The target is NinB protein.

Target sequence: MKARLHDLSLARDGGYLLTIATRENVGTLYDELHEVDVDVTVKKHREKRSLDANAYSWVLLDKLAEATGTTKSEIYRREVRDVGGNTETVCVREKAVKKLCDGWNKNGIGWQTEVMDSKIDGCKNVVLYYGSSTFDTRQMSRLIDNIVQDCKELGIETLTPQQLDALKEEWGR
Starting binder sequence: MSRREELYEFLREVLREMGEEEALVMIYRGKKKKRRTVIVTPDGVYESVDEDDEEARRLFERILRR

Predicted starting complex, target first:
Amino acid sequence: MKARLHDLSLARDGGYLLTIATRENVGTLYDELHEVDVDVTVKKHREKRSLDANAYSWVLLDKLAEATGTTKSEIYRREVRDVGGNTETVCVREKAVKKLCDGWNKNGIGWQTEVMDSKIDGCKNVVLYYGSSTFDTRQMSRLIDNIVQDCKELGIETLTPQQLDALKEEWGR
Amino acid sequence: MSRREELYEFLREVLREMGEEEALVMIYRGKKKKRRTVIVTPDGVYESVDEDDEEARRLFERILRR
Repeated sequence: MKARLHDLSLARDGGYLLTIATRENVGTLYDELHEVDVDVTVKKHREKRSLDANAYSWVLLDKLAEATGTTKSEIYRREVRDVGGNTETVCVREKAVKKLCDGWNKNGIGWQTEVMDSKIDGCKNVVLYYGSSTFDTRQMSRLIDNIVQDCKELGIETLTPQQLDALKEEWGR
Repeated sequence: MSRREELYEFLREVLREMGEEEALVMIYRGKKKKRRTVIVTPDGVYESVDEDDEEARRLFERILRR
């Protein structure tokens, strides 16, 4: 949840009390958890990428899906695979392949795997594709450029270069 | 935690769920074409630098035979 650090004080037992303030309703959270030990993570907030840029991408993916007779999810998966610079390759014993792929794919629809033969007997190479939620500004720019190019090749109307550049600027935030 | 450290922890969790001694290796090239070999086991992450692909393969094969 999003919150602010409100206060830091010393407890009578020598520990610290860190008070956080949030506008979210945490009543149920407190009622469920106040009597057990919990793990707490605090980190600097980062704003999500612009919803306008993300929404535009999905509008284009919808149009691509309609034009090609497939789903927008499948078009999205292909575009994510084609971005470049979003992979890691690992070599595992063949018996670990299913577990590795299942665990990776659970992160989201763009989190994909490709299994290949390995030179090491009894092993497979697995390419792990990161989903777009992990992309930096260059990867996001390349993603939408590729989507726009596919649209243009099919005669689907897209934003002007100036409008597209403005969207890309917002993604760098 | 860095993105690389998050990846290693994910890989270690997968290996732990297998319930056996498993390992995996990543080979990637840094600046000046230096190679990094990373071997991930349930118990830890072992990284070496400046090894070629053949050395990384031999190391991985030795680990898998244990």

No binding measurements inform this note; the structures and every effect described are computed.

### Design 1: F10M

Engineered into the current lead, here the starting binder, the F10M substitution is predicted to loosen binding to the target. Binder residue 10 lies on helix 1, where F10 rests against target residues L100, G103 and W104. M10 keeps W104 and reaches W111, but loses L100 and G103. Elsewhere, binder E17 loses its packing and salt bridge with target K99, and M18 loses K95. Methionine is not aromatic, which may suit this tryptophan-containing patch less well. The current lead is unchanged.

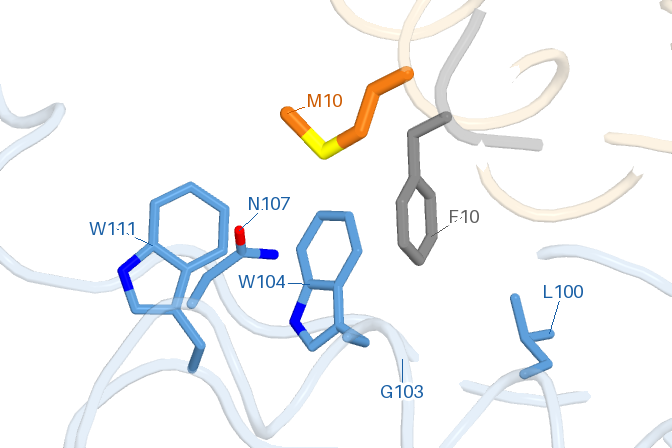
F10M on the binder, old side chain gray and new one orange, with target residues L100, G103, W104, N107 and W111 in blue. In every panel, a dashed line is a polar contact in that particular model; the description keeps to bonds found in a majority of the models.

### Design 2: L7F and E20A

For L7F combined with E20A, the predicted effect on binding is null. On helix 1, L7 contacts target E88 and W104; F7 keeps both and adds V90 and L128. In the loop after the helix, E20 forms a salt bridge with target K95, which A20 cannot make. Binder E22 gains packing against R93, while E17 loses its salt bridge with K99. The larger aromatic surface may offset the lost charge pairing, but the pair does not separate the two effects. Neither substitution is carried forward.

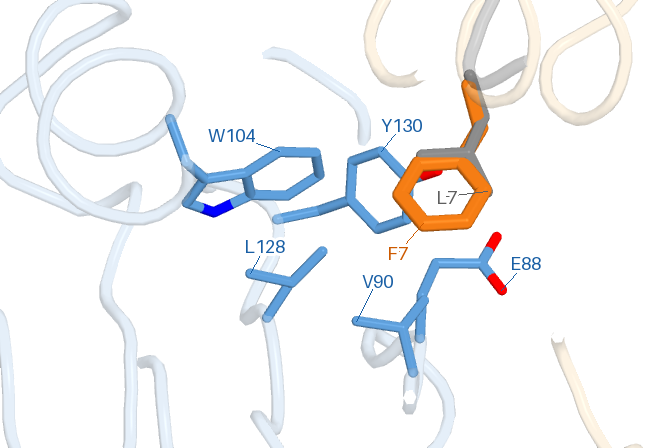
L7F on the binder, with target residues E88, V90, W104, L128 and Y130.

### Design 3: E22A

The E22A variant's predicted affinity for the target increases by a large margin, and it becomes the current lead. E22 sits in the loop before strand 1 and forms salt bridges with target R93 and K95; A22 has no steady contact. Binder E20 now packs against R93 and forms a salt bridge with it, and L11 gains V90. In exchange, L7 loses W104, M18 loses K95 and L24 loses V92. E20 may take over part of the role of E22, but the contacts do not explain so large a gain.

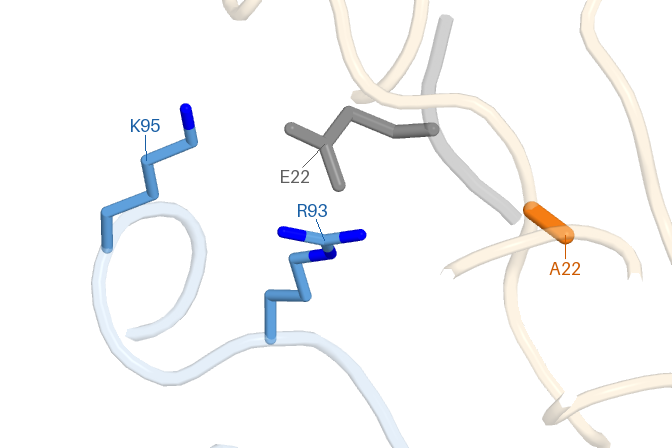
E22A on the binder, with target residues R93 and K95.

### Design 4: A23M and R66D

Engineered together into the current lead, the A23M and R66D substitutions are predicted to preserve binding to the target. At the start of strand 1, A23 lightly brushes target V90, C91 and V92, whereas M23 brushes only A96. At the binder's C-terminal end, R66 has no steady contact, and D66 comes lightly against R93. Binder V25 gains packing on V90 and V92, and M26 gains backbone pairing with C91. R4 loses its salt bridge with E88, L11 loses V90 and E17 loses its packing on K99. These gains and losses may roughly cancel. The current lead stays as it is.

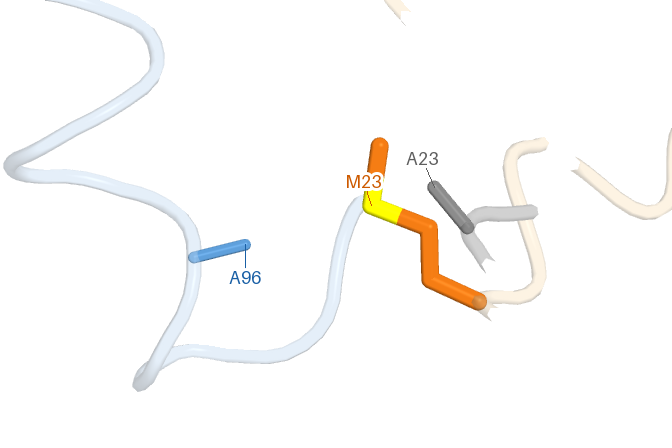
A23M on the binder, with the old binder laid onto the new pose and target residue A96 shown.

### Design 5: A23K and M26E

For A23K combined with M26E, the predicted effect on binding is strongly unfavorable. K23 gives up the light contacts of A23 with target V90, C91 and V92. Further along strand 1, M26 pairs backbone to backbone with T89 and packs against T89 and C91; E26 pairs with C91 instead and loses that packing. Binder L24 loses its backbone pairing with C91, F60 loses C91, and E61 loses I120. Charged side chains may suit this mostly uncharged strand surface poorly, though the two substitutions cannot be judged separately. The current lead is retained.

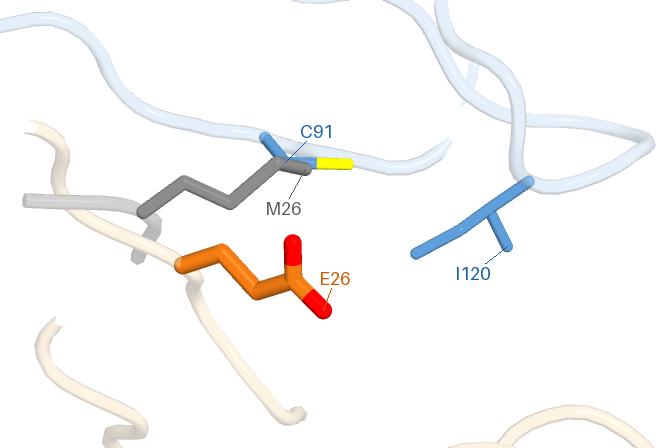
M26E on the binder, with the old binder laid onto the new pose and target residues C91 and I120 shown.

### Design 6: A23G and I27V

The A23G and I27V variant's predicted affinity for the target is maintained. G23 still brushes target C91 and V92 but no longer V90. I27, later in strand 1, touches E88 only lightly, and V27 has no steady contact. Binder V25 gains V90, while L11 loses V90 and F60 loses C91. Both replaced side chains make only slight contacts, so there may be little to lose at either position. The current lead does not change.

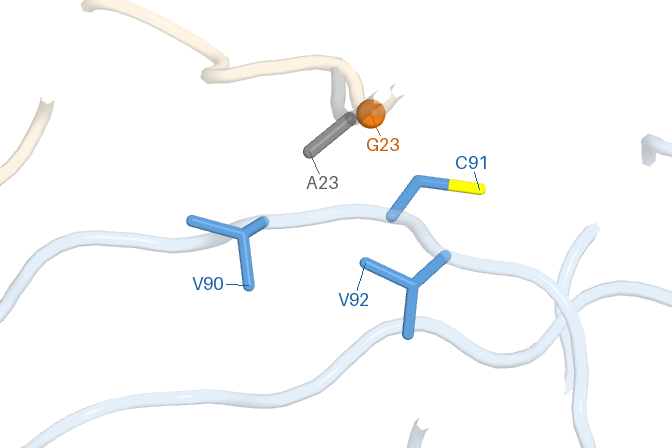
A23G on the binder, with target residues V90, C91 and V92.

### Design 7: R3L and V25I

Engineered together into the current lead, the R3L and V25I substitutions are predicted to leave binding to the target about the same. Near the start of helix 1, R3 packs against target Y130 and hydrogen-bonds to T134, including its backbone. L3 packs against T134 instead. On strand 1, I25 makes the same light contacts as V25, with E88, T89 and V90. Leucine's side chain cannot hydrogen-bond, so its nonpolar contact with T134 may make up for what is lost. Neither substitution is kept.

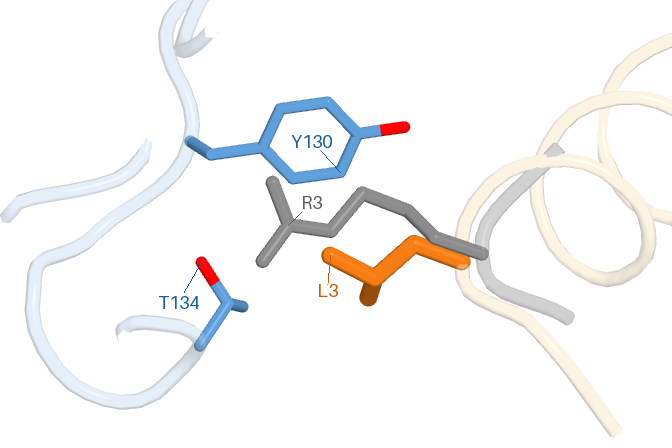
R3L on the binder, with target residues Y130 and T134.

### Design 8: M18L and L24P

For M18L combined with L24P, the predicted effect on binding is unfavorable. Near the end of helix 1, L18 keeps the packing of M18 against target A96 and K99. On strand 1, L24 pairs backbone to backbone with C91 and packs against it; P24 only grazes C91. Binder L7 gains W104 and V25 gains V90, but R4 loses its salt bridge with E88, L11 loses V90, and E20 loses its packing on R93. Proline is generally a poor fit for strand pairing, which may contribute, although M18L is not tested apart from it. The current lead stands.

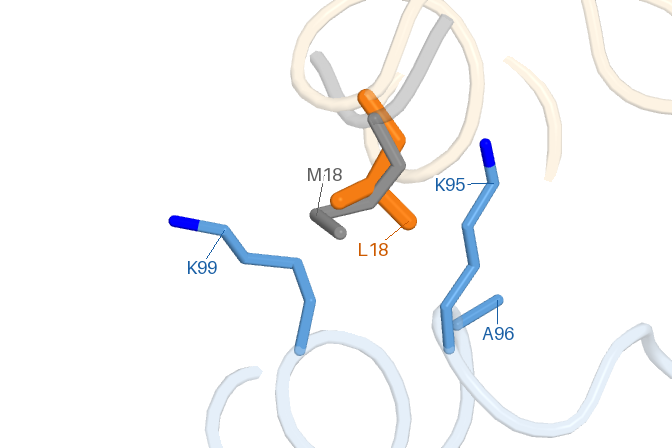
M18L on the binder, with target residues K95, A96 and K99.

### Design 9: A23M and L64K

The A23M and L64K variant's predicted affinity for the target is maintained, although the binder's pose shifts. M23 exchanges the light contacts of A23 with target V90, C91 and V92 for one with A96. Near the end of helix 2, L64 packs against R93 and its backbone hydrogen-bonds to it; K64 only brushes R93. Binder M18 gains K95, and V25 gains V90 and V92. R4 loses its salt bridge with E88, L11 loses V90 and E17 loses its packing on K99. Lysine and arginine carry like charges, but the new contacts may compensate. The current lead remains in place.

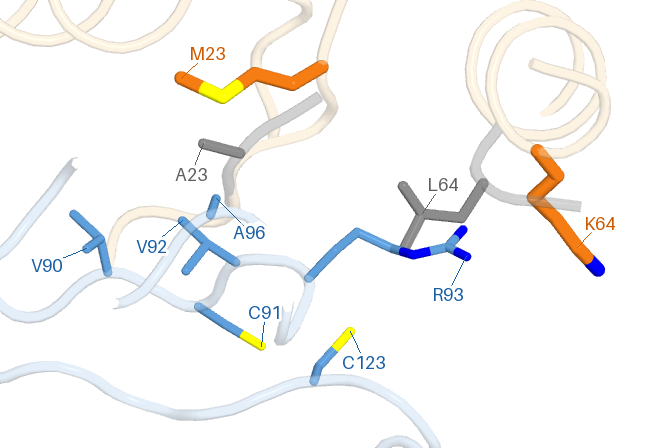
L64K and A23M on the binder, with target residues V90, C91, V92, R93, A96 and C123.

### Design 10: I27V

Engineered into the current lead, the I27V substitution is predicted to preserve binding to the target. I27 touches target E88 only lightly, and V27 makes no steady contact. No other contact changes. Valine is slightly smaller and equally nonpolar, so a small effect is plausible at this marginal position. The substitution is not carried forward.

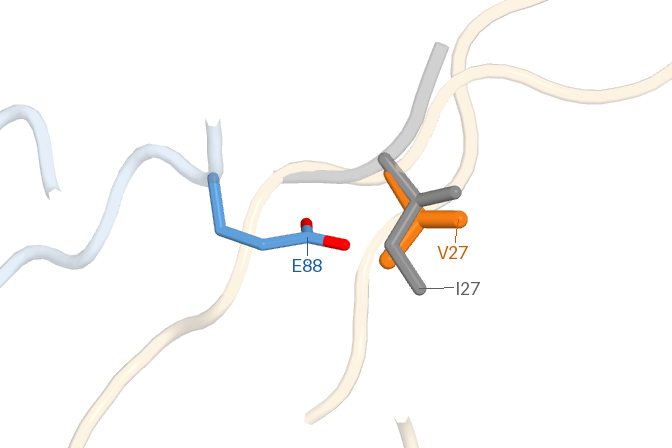
I27V on the binder, with target residue E88.

### Design 11: L7F and Y28T

For L7F combined with Y28T, the predicted effect on binding is favorable, and both substitutions enter the current lead. In this lead L7 packs only against target E88; F7 adds V90, W104 and L128. On strand 1, neither Y28 nor T28 has a steady target contact. Elsewhere, binder R3 gains a hydrogen bond to N86, and both V25 and M26 gain packing on V90. The larger aromatic ring at position 7 may account for some of the gain, but Y28T is never tested alone, so its share is unknown.

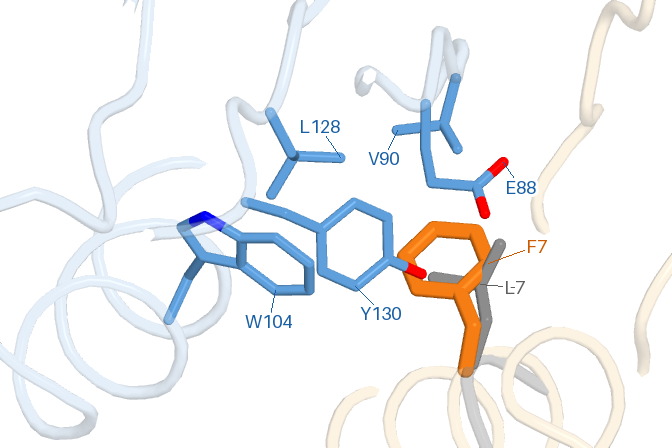
L7F on the binder, with the old binder laid onto the new pose and target residues E88, V90, W104, L128 and Y130 shown.

### Design 12: M18L and V25I

The M18L and V25I variant's predicted affinity for the target decreases. Both new side chains keep the direct contacts of the old ones: residue 18 with target A96 and K99, and residue 25 with V90. The losses lie elsewhere. Binder R3 loses its hydrogen bond to N86, and M26 loses its backbone pairing with T89 and its packing there. The bulkier isoleucine may disturb the neighboring M26, but this pair cannot settle which substitution matters. The current lead is not replaced.

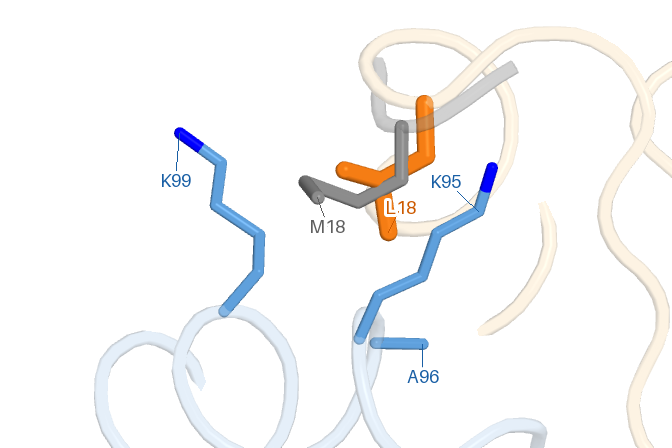
M18L on the binder, with target residues K95, A96 and K99.

### Design 13: M26I and L64P

Engineered together into the current lead, the M26I and L64P substitutions are predicted to loosen binding to the target. I26 keeps the backbone pairing and packing with target T89 but loses V90 and C91. P64 loses both the packing on R93 and the backbone hydrogen bond to it. Binder F60 gains R93, but R65 now sits close to that like-charged residue. R3 loses its hydrogen bond to N86, E21 its salt bridge with R93, and E61 its packing on I120. Reduced nonpolar contact may contribute, with the shares unresolved. The current lead holds.

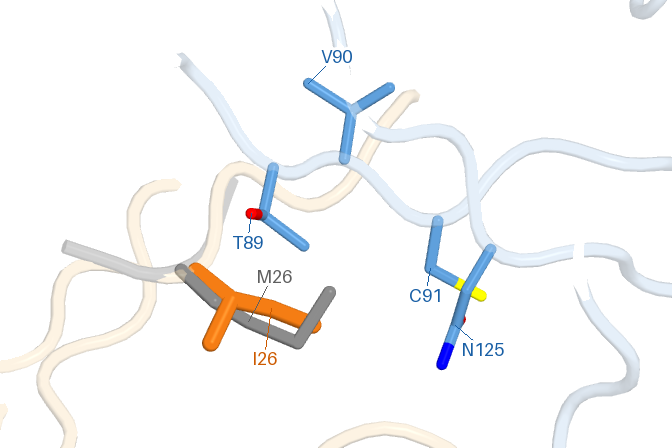
M26I on the binder, with target residues T89, V90, C91 and N125.

### Design 14: E17P and E20Q

For E17P combined with E20Q, the predicted effect on binding is strongly unfavorable. On helix 1, P17 still packs against target K99 but loses the salt bridge of E17. In the loop, E20 packs against and forms salt bridges with R93 and K95; Q20 has no steady contact. Binder M18 gains K95, and E21 exchanges its salt bridge with R93 for one with K95. R3 loses its hydrogen bond to N86, and R4 its salt bridge with E88. Uncharged replacements cannot supply the negative charge that suits these basic residues, a likely but unseparated cause. The current lead is kept.

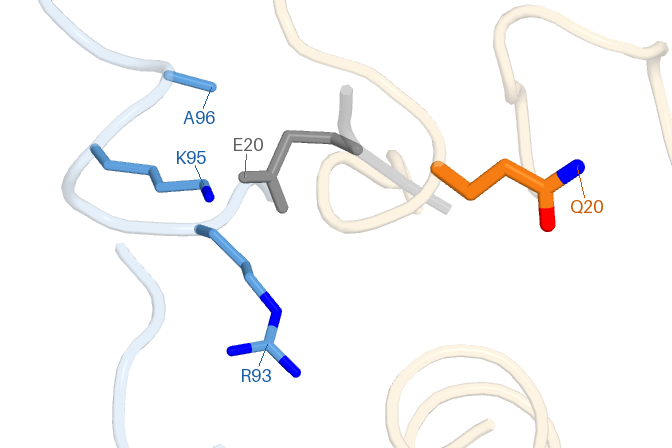
E20Q on the binder, with target residues R93, K95 and A96.

### Design 15: F7R and E21I

The F7R and E21I variant's predicted affinity for the target decreases by a large margin. R7 forms a salt bridge with target E88 but loses the packing of F7 on E88, V90, W104 and L128. In the loop, E21 forms a salt bridge with R93, while I21 has no steady contact. Binder R3 loses its hydrogen bond to N86 and its packing on Y130, and R4 loses its salt bridge with E88. One new charge pair may not repay the lost aromatic packing, though E21I may also contribute. The current lead stays.

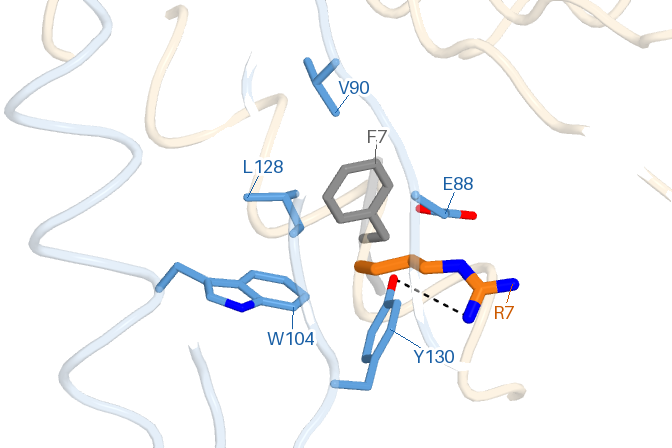
F7R on the binder, with target residues E88, V90, W104, L128 and Y130.

### Design 16: V25I

Engineered into the current lead, the V25I substitution is predicted to loosen binding to the target. I25 packs against target V90 just as V25 does. The change appears at the neighboring binder residue M26, which loses its backbone pairing with T89 and its packing on T89 and V90. The extra bulk of isoleucine may disturb this stretch of strand. The same substitution appears neutral beside R3L in the earlier lead, so its cost may depend on context. The current lead is unchanged.

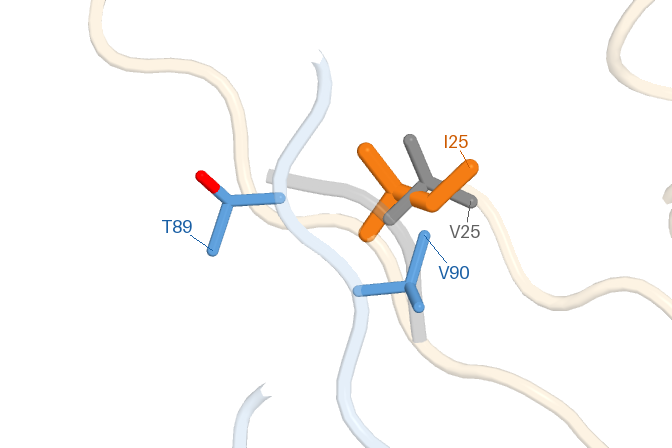
V25I on the binder, with target residues T89 and V90.

### Final design and what the target favors

The last current lead is the best overall. It carries L7F, E22A and Y28T, and its predicted binding is far stronger than that of the starting binder.

Final binder sequence: MSRREEFYEFLREVLREMGEEAALVMITRGKKKKRRTVIVTPDGVYESVDEDDEEARRLFERILRR

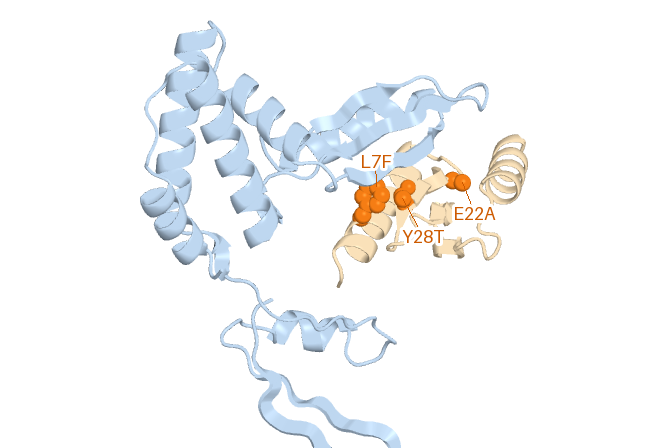
The whole final complex, with the target pale blue, the binder pale orange and the side chains that differ from the start as orange spheres.

The predictions favor a binder whose helix 1 presents large nonpolar side chains to the target's W104 region. Phenylalanine suits position 10, where methionine alone is worse. It also appears to suit position 7, though its gain comes alongside Y28T and arginine there is tested only with E21I.

Around target K99, K95 and R93, acids at binder positions 17, 20 and 21 look useful, but their evidence comes from paired substitutions. E20A is neutral beside L7F while E22 is still present. Nor is every acid helpful: alanine is much better than glutamate at position 22.

On strand 1, backbone pairing with target T89 and C91 seems worth protecting. Valine is the safer choice at position 25, and methionine at 26 is favored over the glutamate and isoleucine tried in pairs. Proline at 24 is best avoided. Positions 23 and 27 are more tolerant of small or nonpolar residues, while lysine at 23 remains doubtful.

On helix 2, F60 covers target C91, I120 and C123 but is never substituted. Position 64 accepts lysine in one pair, while proline there belongs to a worse one. M18L remains unresolved, since both of its designs include another plausible cause.